# Reading an antibody interface on V-type ATP synthase subunit F

How does an antibody hold a surface studded with arginines? Each offers a charged, hydrogen-bonding tip on a long, flexible stem, so a partner has both polar and nonpolar chemistry to satisfy. That is the problem posed by this site on V-type ATP synthase subunit F from a Methanomicrobiales archaeon.

Target sequence: MKMAVLGDEDLVWGMMLAGIRKARITKGPDDTREALNEWLRSPEIGVILLAGYAADQVRPFLSTVRKSRRLYPLIIEIRDESRRESNQSDPVGSERMGGTHGEGSHG

The binder is an antibody Fv, with its heavy and light chains each numbered sequentially.

Starting design: VH: QVQLQQWGAGLLKPSETLSLTCGVYGESVSDYYWSWVRQPPGKRLEWIGEILGEDIKMYHPSLKSRVTISLDMSKNQFSLNLTSVTAADTAVYFCARNLDDDPFYFDPWGQGTLVTVSS VL: DIQMTQSPSFVSASVGDRVTITCRASQGISSYLAWYQQKPGKAPKLVIYAASTLQSGVPSRFSGSGSGTEFTLTISSLQPEDFATYYCQHASADTSFGQGTKLEIK

This is the structural model for those sequences.
């Protein structure tokens, strides 16, 4: 079984350097769905590595595939720590914005 | 036990739209890929396309511009529309279930519908 | 396109005979191959998939073997209900079927 990768340029080039030969830089949700559809019909592909932001853009598609009885390929979402951190929180230095920046919660 | 029953008009004139329906009994239509396959008289089988859920579809490239496969979850059915038919579209048309762990193979099949395109 | 070629096109055999049908792919297809049985006026029935896996409900006298470009379907002791046309299928995004082998009673 082979692996494929689908995502942004950094992920795709990194995985190609690691030896993955099935790789595609996605240009948007339609392109992501097209690539996934193609690879779903490729019996040699057992694992698809999918950039997390691209997965978010096609959530209904992934839900449909995962609800089916089909086991392979496994579609594994790759988390982008840089993108996740930028989207989720302000820098520590901006905590002075009181009420709406309740980062003081402990947990 | 899964059973497929298909229906639709079997005699068409050139340029008409072929429309067939396959009813699924014993399984949920949402659980599997479902395919349409045709067989021109005395010739080999030809895969037309497949559907998973209402929104995941793949069609044979030679038919892509004329084919629509649709799925109706409330009726547990899926359908085939083929537009602008010609004599070359004369065939027995089968609906089929793709296998679950190897969705590249087909079992079971519907009973088949002979579609004849006359002049 | 991967072209599937079956041989022989026609087999005449008696009940109890061992029959072997061959399918060749124009390129290597690993083990992504199926065999179907079709009787006149009927839908195909899956016999073997993944080159050698027997489909549920198919008698054990049927077996499949091969990988790459050469595949065989074998019926170890032919029964009256086995007379049919047999098709191989390459299973992939570019799915194609063989032209068929007709198995007749001698």
């Amino acid at each position: 079984m082979k692996m494929a990768v689908l995502g942004d340029e950094d992920l795709v080039w990194g995985m190609m350097l690691a030896g993955i030969r099935k790789a595609r830089i996605t240009k948007g949700p339609d392109d992501t769905r097209e690539a996934l559809n193609e690879w779903l019909r490729s019996p040699e592909i057992g694992v698809i590595l999918l950039a997390g932001y691209a997965a978010d853009q096609v959530r209904p598609f992934l839900s449909t595939v995962r609800k089916s009885r089909r086991l392979y390929p496994l579609i594994i979402e790759i988390r982008d720590e840089s993108r996740r951190e930028s989207n989720q929180s302000d820098p520590v230095g901006s905590e002075r914005m009181g009420g709406t920046h309740g980062e003081g919660s402990h947990g | 036990q899964v059973q497929l029953q298909q229906w639709g008009a079997g005699l068409l004139k050139p340029s008409e739209t072929l429309s067939l329906t396959c009813g699924v009994y014993g399984e949920s239509v949402s659980d599997y890929y479902w395919s349409w396959v045709r067989q021109p008289p005395g010739k080999r089988l030809e895969w037309i396309g497949e559907i998973l859920g209402e929104d995941i579809k793949m069609y044979h490239p030679s038919l892509k511009s004329r084919v629509t496969i649709s799925l109706d979850m409330s009726k547990n059915q899926f359908s085939l529309n083929l537009t602008s038919v010609t004599a070359a579209d004369t065939a027995v048309y089968f609906c089929a279930r793709n296998l679950d762990d190897d969705p590249f193979y087909f079992d079971p099949w519907g009973q088949g519908t002979l579609v004849t395109v006359s002049s | 396109d991967i072209q599937m070629t079956q041989s022989p096109s026609f087999v005449s055999a008696s009940v109890g005979d061992r029959v072997t049908i061959t399918c060749r792919a124009s390129q290597g297809i690993s083990s992504y191959l199926a065999w179907y049985q079709q009787k006149p006026g009927k839908a195909p029935k899956l016999v073997i998939y993944a080159a050698s896996t027997l489909q549920s409900g198919v008698p054990s006298r049927f077996s499949g073997s091969g990988s790459g470009t050469e595949f065989t379907l074998t019926i170890s002791s032919l029964q009256p209900e086995d007379f049919a046309t047999y098709y191989c299928q390459h299973a992939s995004a570019d799915t194609s079927f063989g032209q068929g082998t007709k198995l007749e009673i001698k």

All structures and binding outcomes here are computed predictions, not measurements.

At the start, target R41 sits on a helix, forming a salt bridge with heavy E50 and hydrogen bonds with light S92, A93 and T95. Target R69 and R70 lie in a loop that meets heavy CDR-H1 and CDR-H3. Heavy CDR-H2 covers the helical patch of target F61, T64 and V65. Each variant is compared with the current lead, initially this design.

## Heavy D101R

The bottom line on heavy D101R is improved predicted binding. The aspartate, in CDR-H3, has no steady target contact, whereas the arginine rests against target L71. Heavy Y32 meanwhile loses its hydrogen bond to target R69.

Adding positive charge near arginines may seem odd, but the long stem plausibly supplies a surface for the leucine that short aspartate cannot. This variant becomes the current lead.

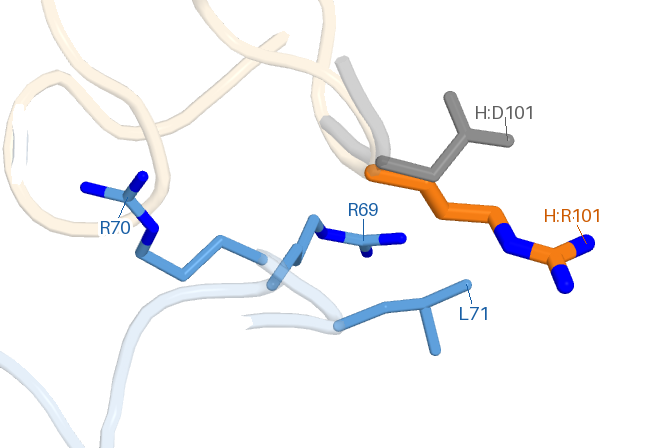
Heavy D101R is shown beside target R69, R70 and L71, with the old side chain gray, the new one orange and the target residues blue. Only one of the repeated predictions is pictured each time, with dashes for its possible hydrogen bonds; only those that persist from model to model count as bonds in the text.

## Heavy E50Y and light T95V

This pair is likely to be highly detrimental to binding. In the current lead, heavy E50 in CDR-H2 pairs with the charge of target R41, and light T95 in CDR-L3 hydrogen-bonds to the same arginine. Tyrosine lacks the charge and valine lacks the hydroxyl.

The variant cannot be placed reliably on the target. Stripping R41 of polar partners is a reasonable explanation, though either substitution could be responsible.

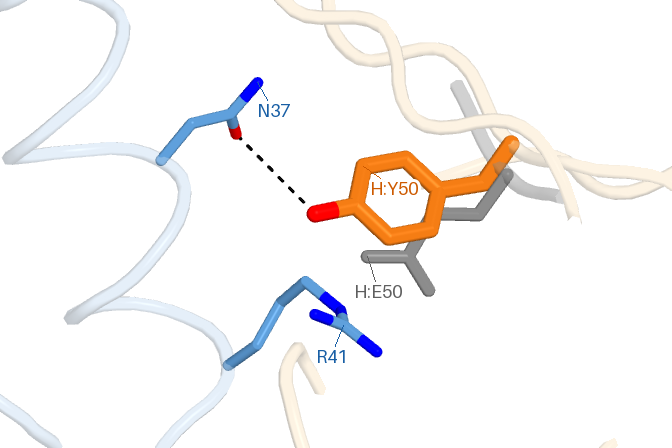
Heavy E50Y is shown with target N37 and R41.

## Heavy Y32W and Y33I

The takeaway for heavy Y32W with Y33I is that predicted binding deteriorates sharply. These CDR-H1 tyrosines lie against target R69 and R70 respectively, and Y33 also hydrogen-bonds to R70.

Tryptophan needs more room, while isoleucine offers neither a ring nor a hydroxyl. Either could unsettle the contact with the target loop, but no dependable bound structure emerges to tell us which.

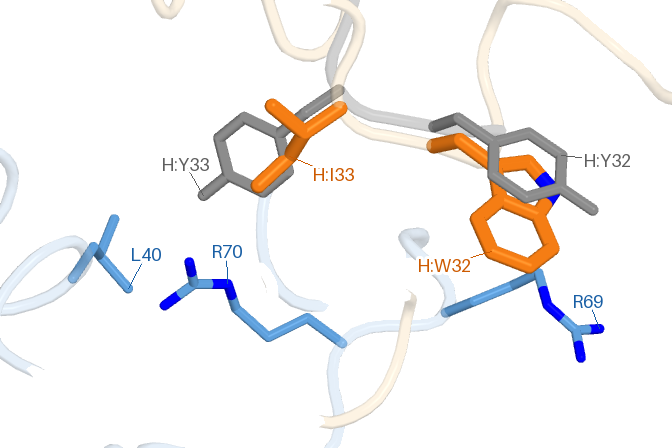
Heavy Y32W and Y33I are shown with target L40, R69 and R70.

## Heavy R101L

The computed binding verdict on heavy R101L is much worse. Since the arginine touches target L71, leucine looks like a natural match, yet the model finds no convincing way to seat the variant.

Hydrophobicity alone seems insufficient here. Arginine's reach or its polar tip may matter, so the current lead keeps it.

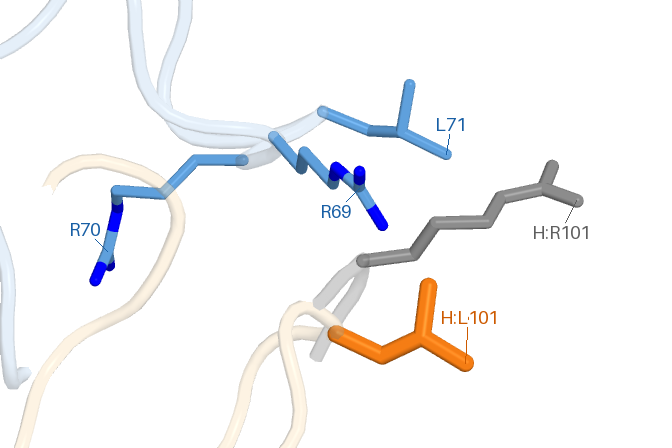
Heavy R101L is shown with target R69, R70 and L71.

## Heavy E50V and D100Y

With heavy E50V and D100Y in place, the binder is predicted to fall far below the current lead. E50 forms the salt bridge to target R41, and D100 in CDR-H3 forms the one to target R69. Both replacements are uncharged, and tyrosine adds considerable bulk.

The binding arrangement becomes uncertain. This is another steep loss involving E50, but again a second substitution clouds the cause.

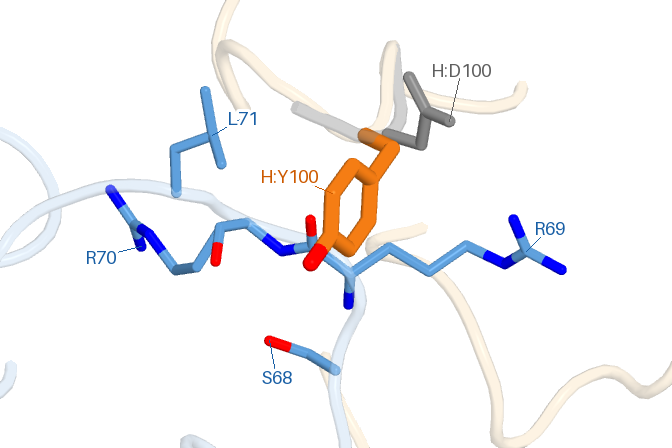
Heavy D100Y is shown with target S68, R69, R70 and L71, with the variant laid onto the earlier design's pose.

## Heavy Y32A and D100S

Should heavy Y32A and D100S be adopted, the target is expected to be held about as tightly. Both original side chains touch target R69. Alanine gives up that contact, and serine loses the salt bridge, although its backbone hydrogen-bonds to the backbone of target R70.

The R69 salt bridge therefore appears dispensable, at least in this combination. That hints that the previous loss came from tyrosine's bulk or from E50V. The current lead is unchanged.

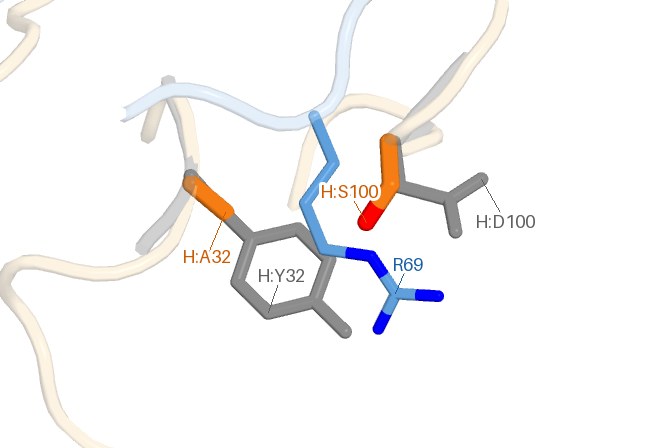
Heavy Y32A and D100S are shown with target R69.

## Heavy Y32F and F104I

The bottom line on heavy Y32F with F104I is far poorer predicted binding. Locally, little seems different: F32 still meets target R69, and I104 in CDR-H3 still meets target R41 and P43.

The losses lie elsewhere. Heavy Y33 drops its hydrogen bond to target R70, heavy D100 no longer packs against R69, and light A93 loses its backbone bond to R41. Because position 32 accepted alanine in the previous pair, suspicion falls on F104I, whose branched side chain may support the interface less well than a flat ring.

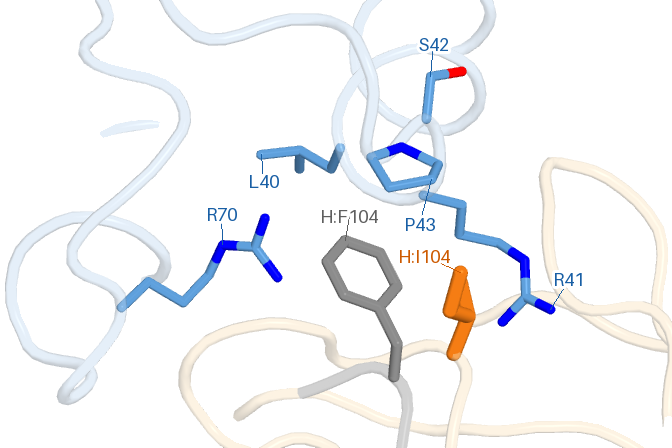
Heavy F104I is shown with target L40, R41, S42, P43 and R70.

## Heavy P103F and light Y32F

Together, these substitutions are likely to be very damaging to binding. Heavy P103 in CDR-H3 sits against target R70, while light Y32 in CDR-L1 covers target P43 and E44.

The light substitution removes only a hydroxyl, whereas the heavy one trades a compact, backbone-constraining ring for a large aromatic. The latter seems more disruptive, but the variant has no trustworthy modelled placement and the effects cannot be separated.

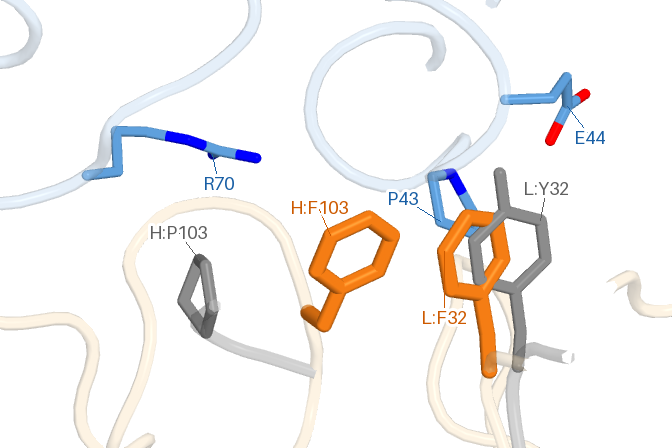
Heavy P103F and light Y32F are shown with target P43, E44 and R70, with the variant laid onto the earlier design's pose.

## Heavy W34L and D55E

The takeaway for heavy W34L with D55E is that predicted binding improves. Position 34, in CDR-H1, makes no steady target contact as either residue. D55 in CDR-H2 also makes none, but E55 lies against target P60, F61 and T64.

Glutamate's extra methylene may let it reach this helical patch while keeping the same charge. W34L could also contribute indirectly, so the gain belongs to the pair. Both substitutions enter the current lead.

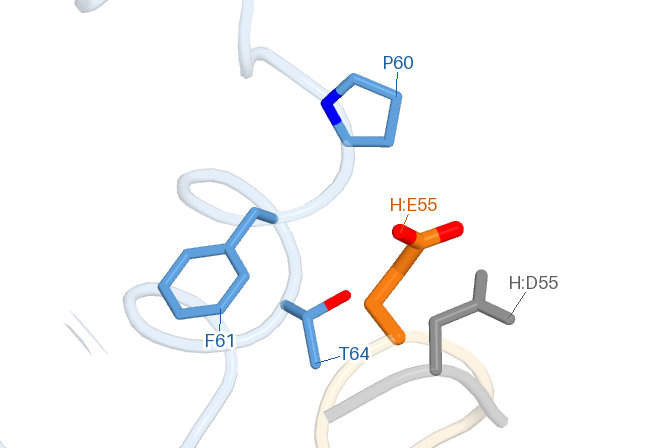
Heavy D55E is shown with target P60, F61 and T64.

## Heavy P103N

For heavy P103N, the computed verdict is much weaker binding. Proline nestles against target R70, whereas asparagine only grazes L40, R41 and R70. Heavy Y33 loses both its packing and its hydrogen bond with R70, and heavy D100 loses a backbone bond that it makes to R70 in the current lead.

This substitution stands alone, so the attribution is clear. Proline probably shapes CDR-H3 and helps position R70 for its neighbors, which would also fit the result with phenylalanine.

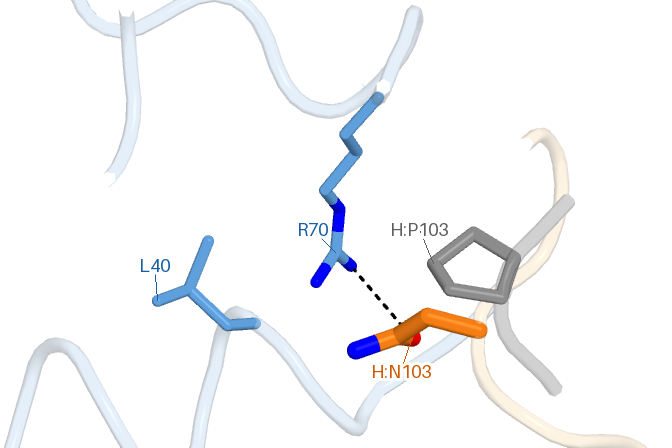
Heavy P103N is shown with target L40 and R70.

## Heavy F104I and light S92N

Carrying heavy F104I and light S92N, the binder is predicted to underperform the current lead by a wide margin. F104 lies against target R41 and P43, and S92 in CDR-L3 has a backbone-mediated hydrogen bond to R41. The model cannot settle on a pose for their replacements.

F104I now appears in two heavy losses with different partners. That strengthens the case for phenylalanine without clearing S92N.

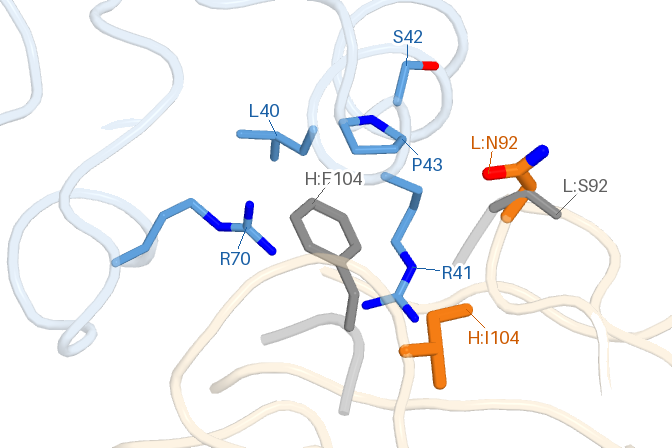
Heavy F104I and light S92N are shown with target L40, R41, S42, P43 and R70.

## Light A93Q

If light A93Q is adopted, the modelled grip on the target stays about the same. This CDR-L3 alanine hydrogen-bonds to target R41 through backbone atoms. Glutamine keeps the backbone-to-backbone bond and adds packing against target E38 and R41.

The position seems to work mainly through its main chain, and extra contact need not bring a gain. Alanine stays in the current lead.

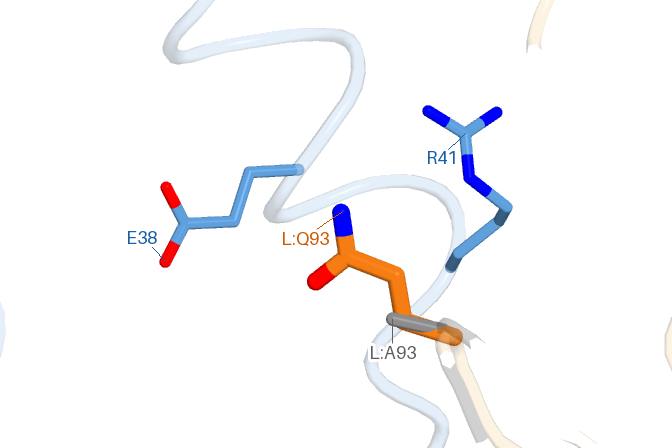
Light A93Q is shown with target E38 and R41.

## Heavy D31R

The bottom line on heavy D31R is essentially unchanged predicted binding. In the current lead, this CDR-H1 aspartate only brushes target S68 and R69. Arginine brings a like charge close to R69.

We might expect repulsion, but a flexible side chain at the interface edge may be shielded by water. The substitution is not carried forward.

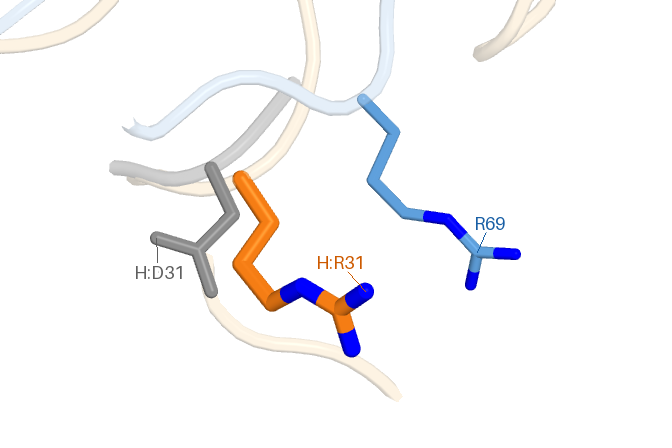
Heavy D31R is shown with target R69.

## Heavy R101Y

Heavy R101Y is likely to be detrimental to binding. In the current lead, R101 packs against target L71 and shares a backbone hydrogen bond with it. Tyrosine instead packs against target R69 and hydrogen-bonds there.

The loss is milder than with leucine, but contact with R69 apparently does not compensate for leaving L71. Arginine is retained.

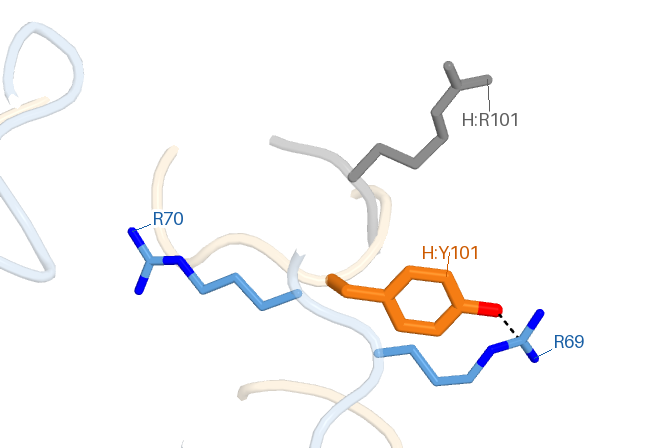
Heavy R101Y is shown with target R69 and R70, with the old binder laid onto the new pose.

## Light Y32H

The takeaway for light Y32H is that predicted binding holds steady. Histidine keeps tyrosine's contact with target P43 but not with E44. Elsewhere, heavy I56 gains contact with target V65, and heavy Y32 loses contact with R69.

A smaller ring seems sufficient over P43, though the distant shifts may offset each other. The current lead keeps tyrosine.

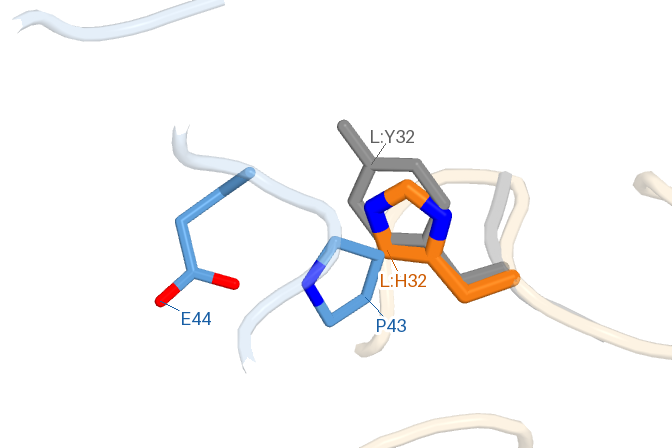
Light Y32H is shown with target P43 and E44.

## The resulting design

The best design combines heavy W34L, D55E and D101R. It is predicted to bind far better than the starting design, with moderate confidence in the modelled interface.

Final sequence: VH: QVQLQQWGAGLLKPSETLSLTCGVYGESVSDYYLSWVRQPPGKRLEWIGEILGEEIKMYHPSLKSRVTISLDMSKNQFSLNLTSVTAADTAVYFCARNLDRDPFYFDPWGQGTLVTVSS VL: DIQMTQSPSFVSASVGDRVTITCRASQGISSYLAWYQQKPGKAPKLVIYAASTLQSGVPSRFSGSGSGTEFTLTISSLQPEDFATYYCQHASADTSFGQGTKLEIK

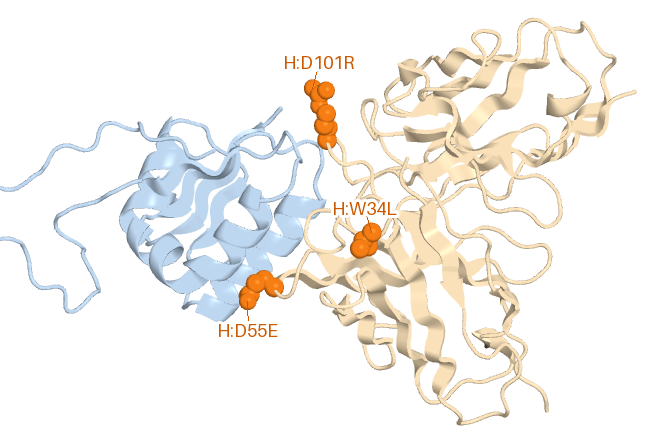
The whole final complex is shown with the target pale blue, the binder pale orange and the side chains that differ from the start as orange spheres.

## What this target wants from a binder

Around target R41, the predictions favor an acid at heavy 50, an aromatic ring at heavy 104 and the hydrogen bonds from light 92, 93 and 95, although the evidence comes largely from paired substitutions. At target R70, they favor proline at heavy 103 and, less certainly, tyrosine at heavy 33.

They also favor reach: arginine at heavy 101 for target L71, and glutamate at heavy 55, tested only alongside W34L, for the P60, F61 and T64 patch. Heavy 31, light 32 and light 93 tolerate some change, and heavy 32 and 100 accept small residues together.

The changes to avoid, by these predictions, are removing the polar partners of R41, replacing heavy P103 or F104, and trading heavy R101 for leucine or tyrosine.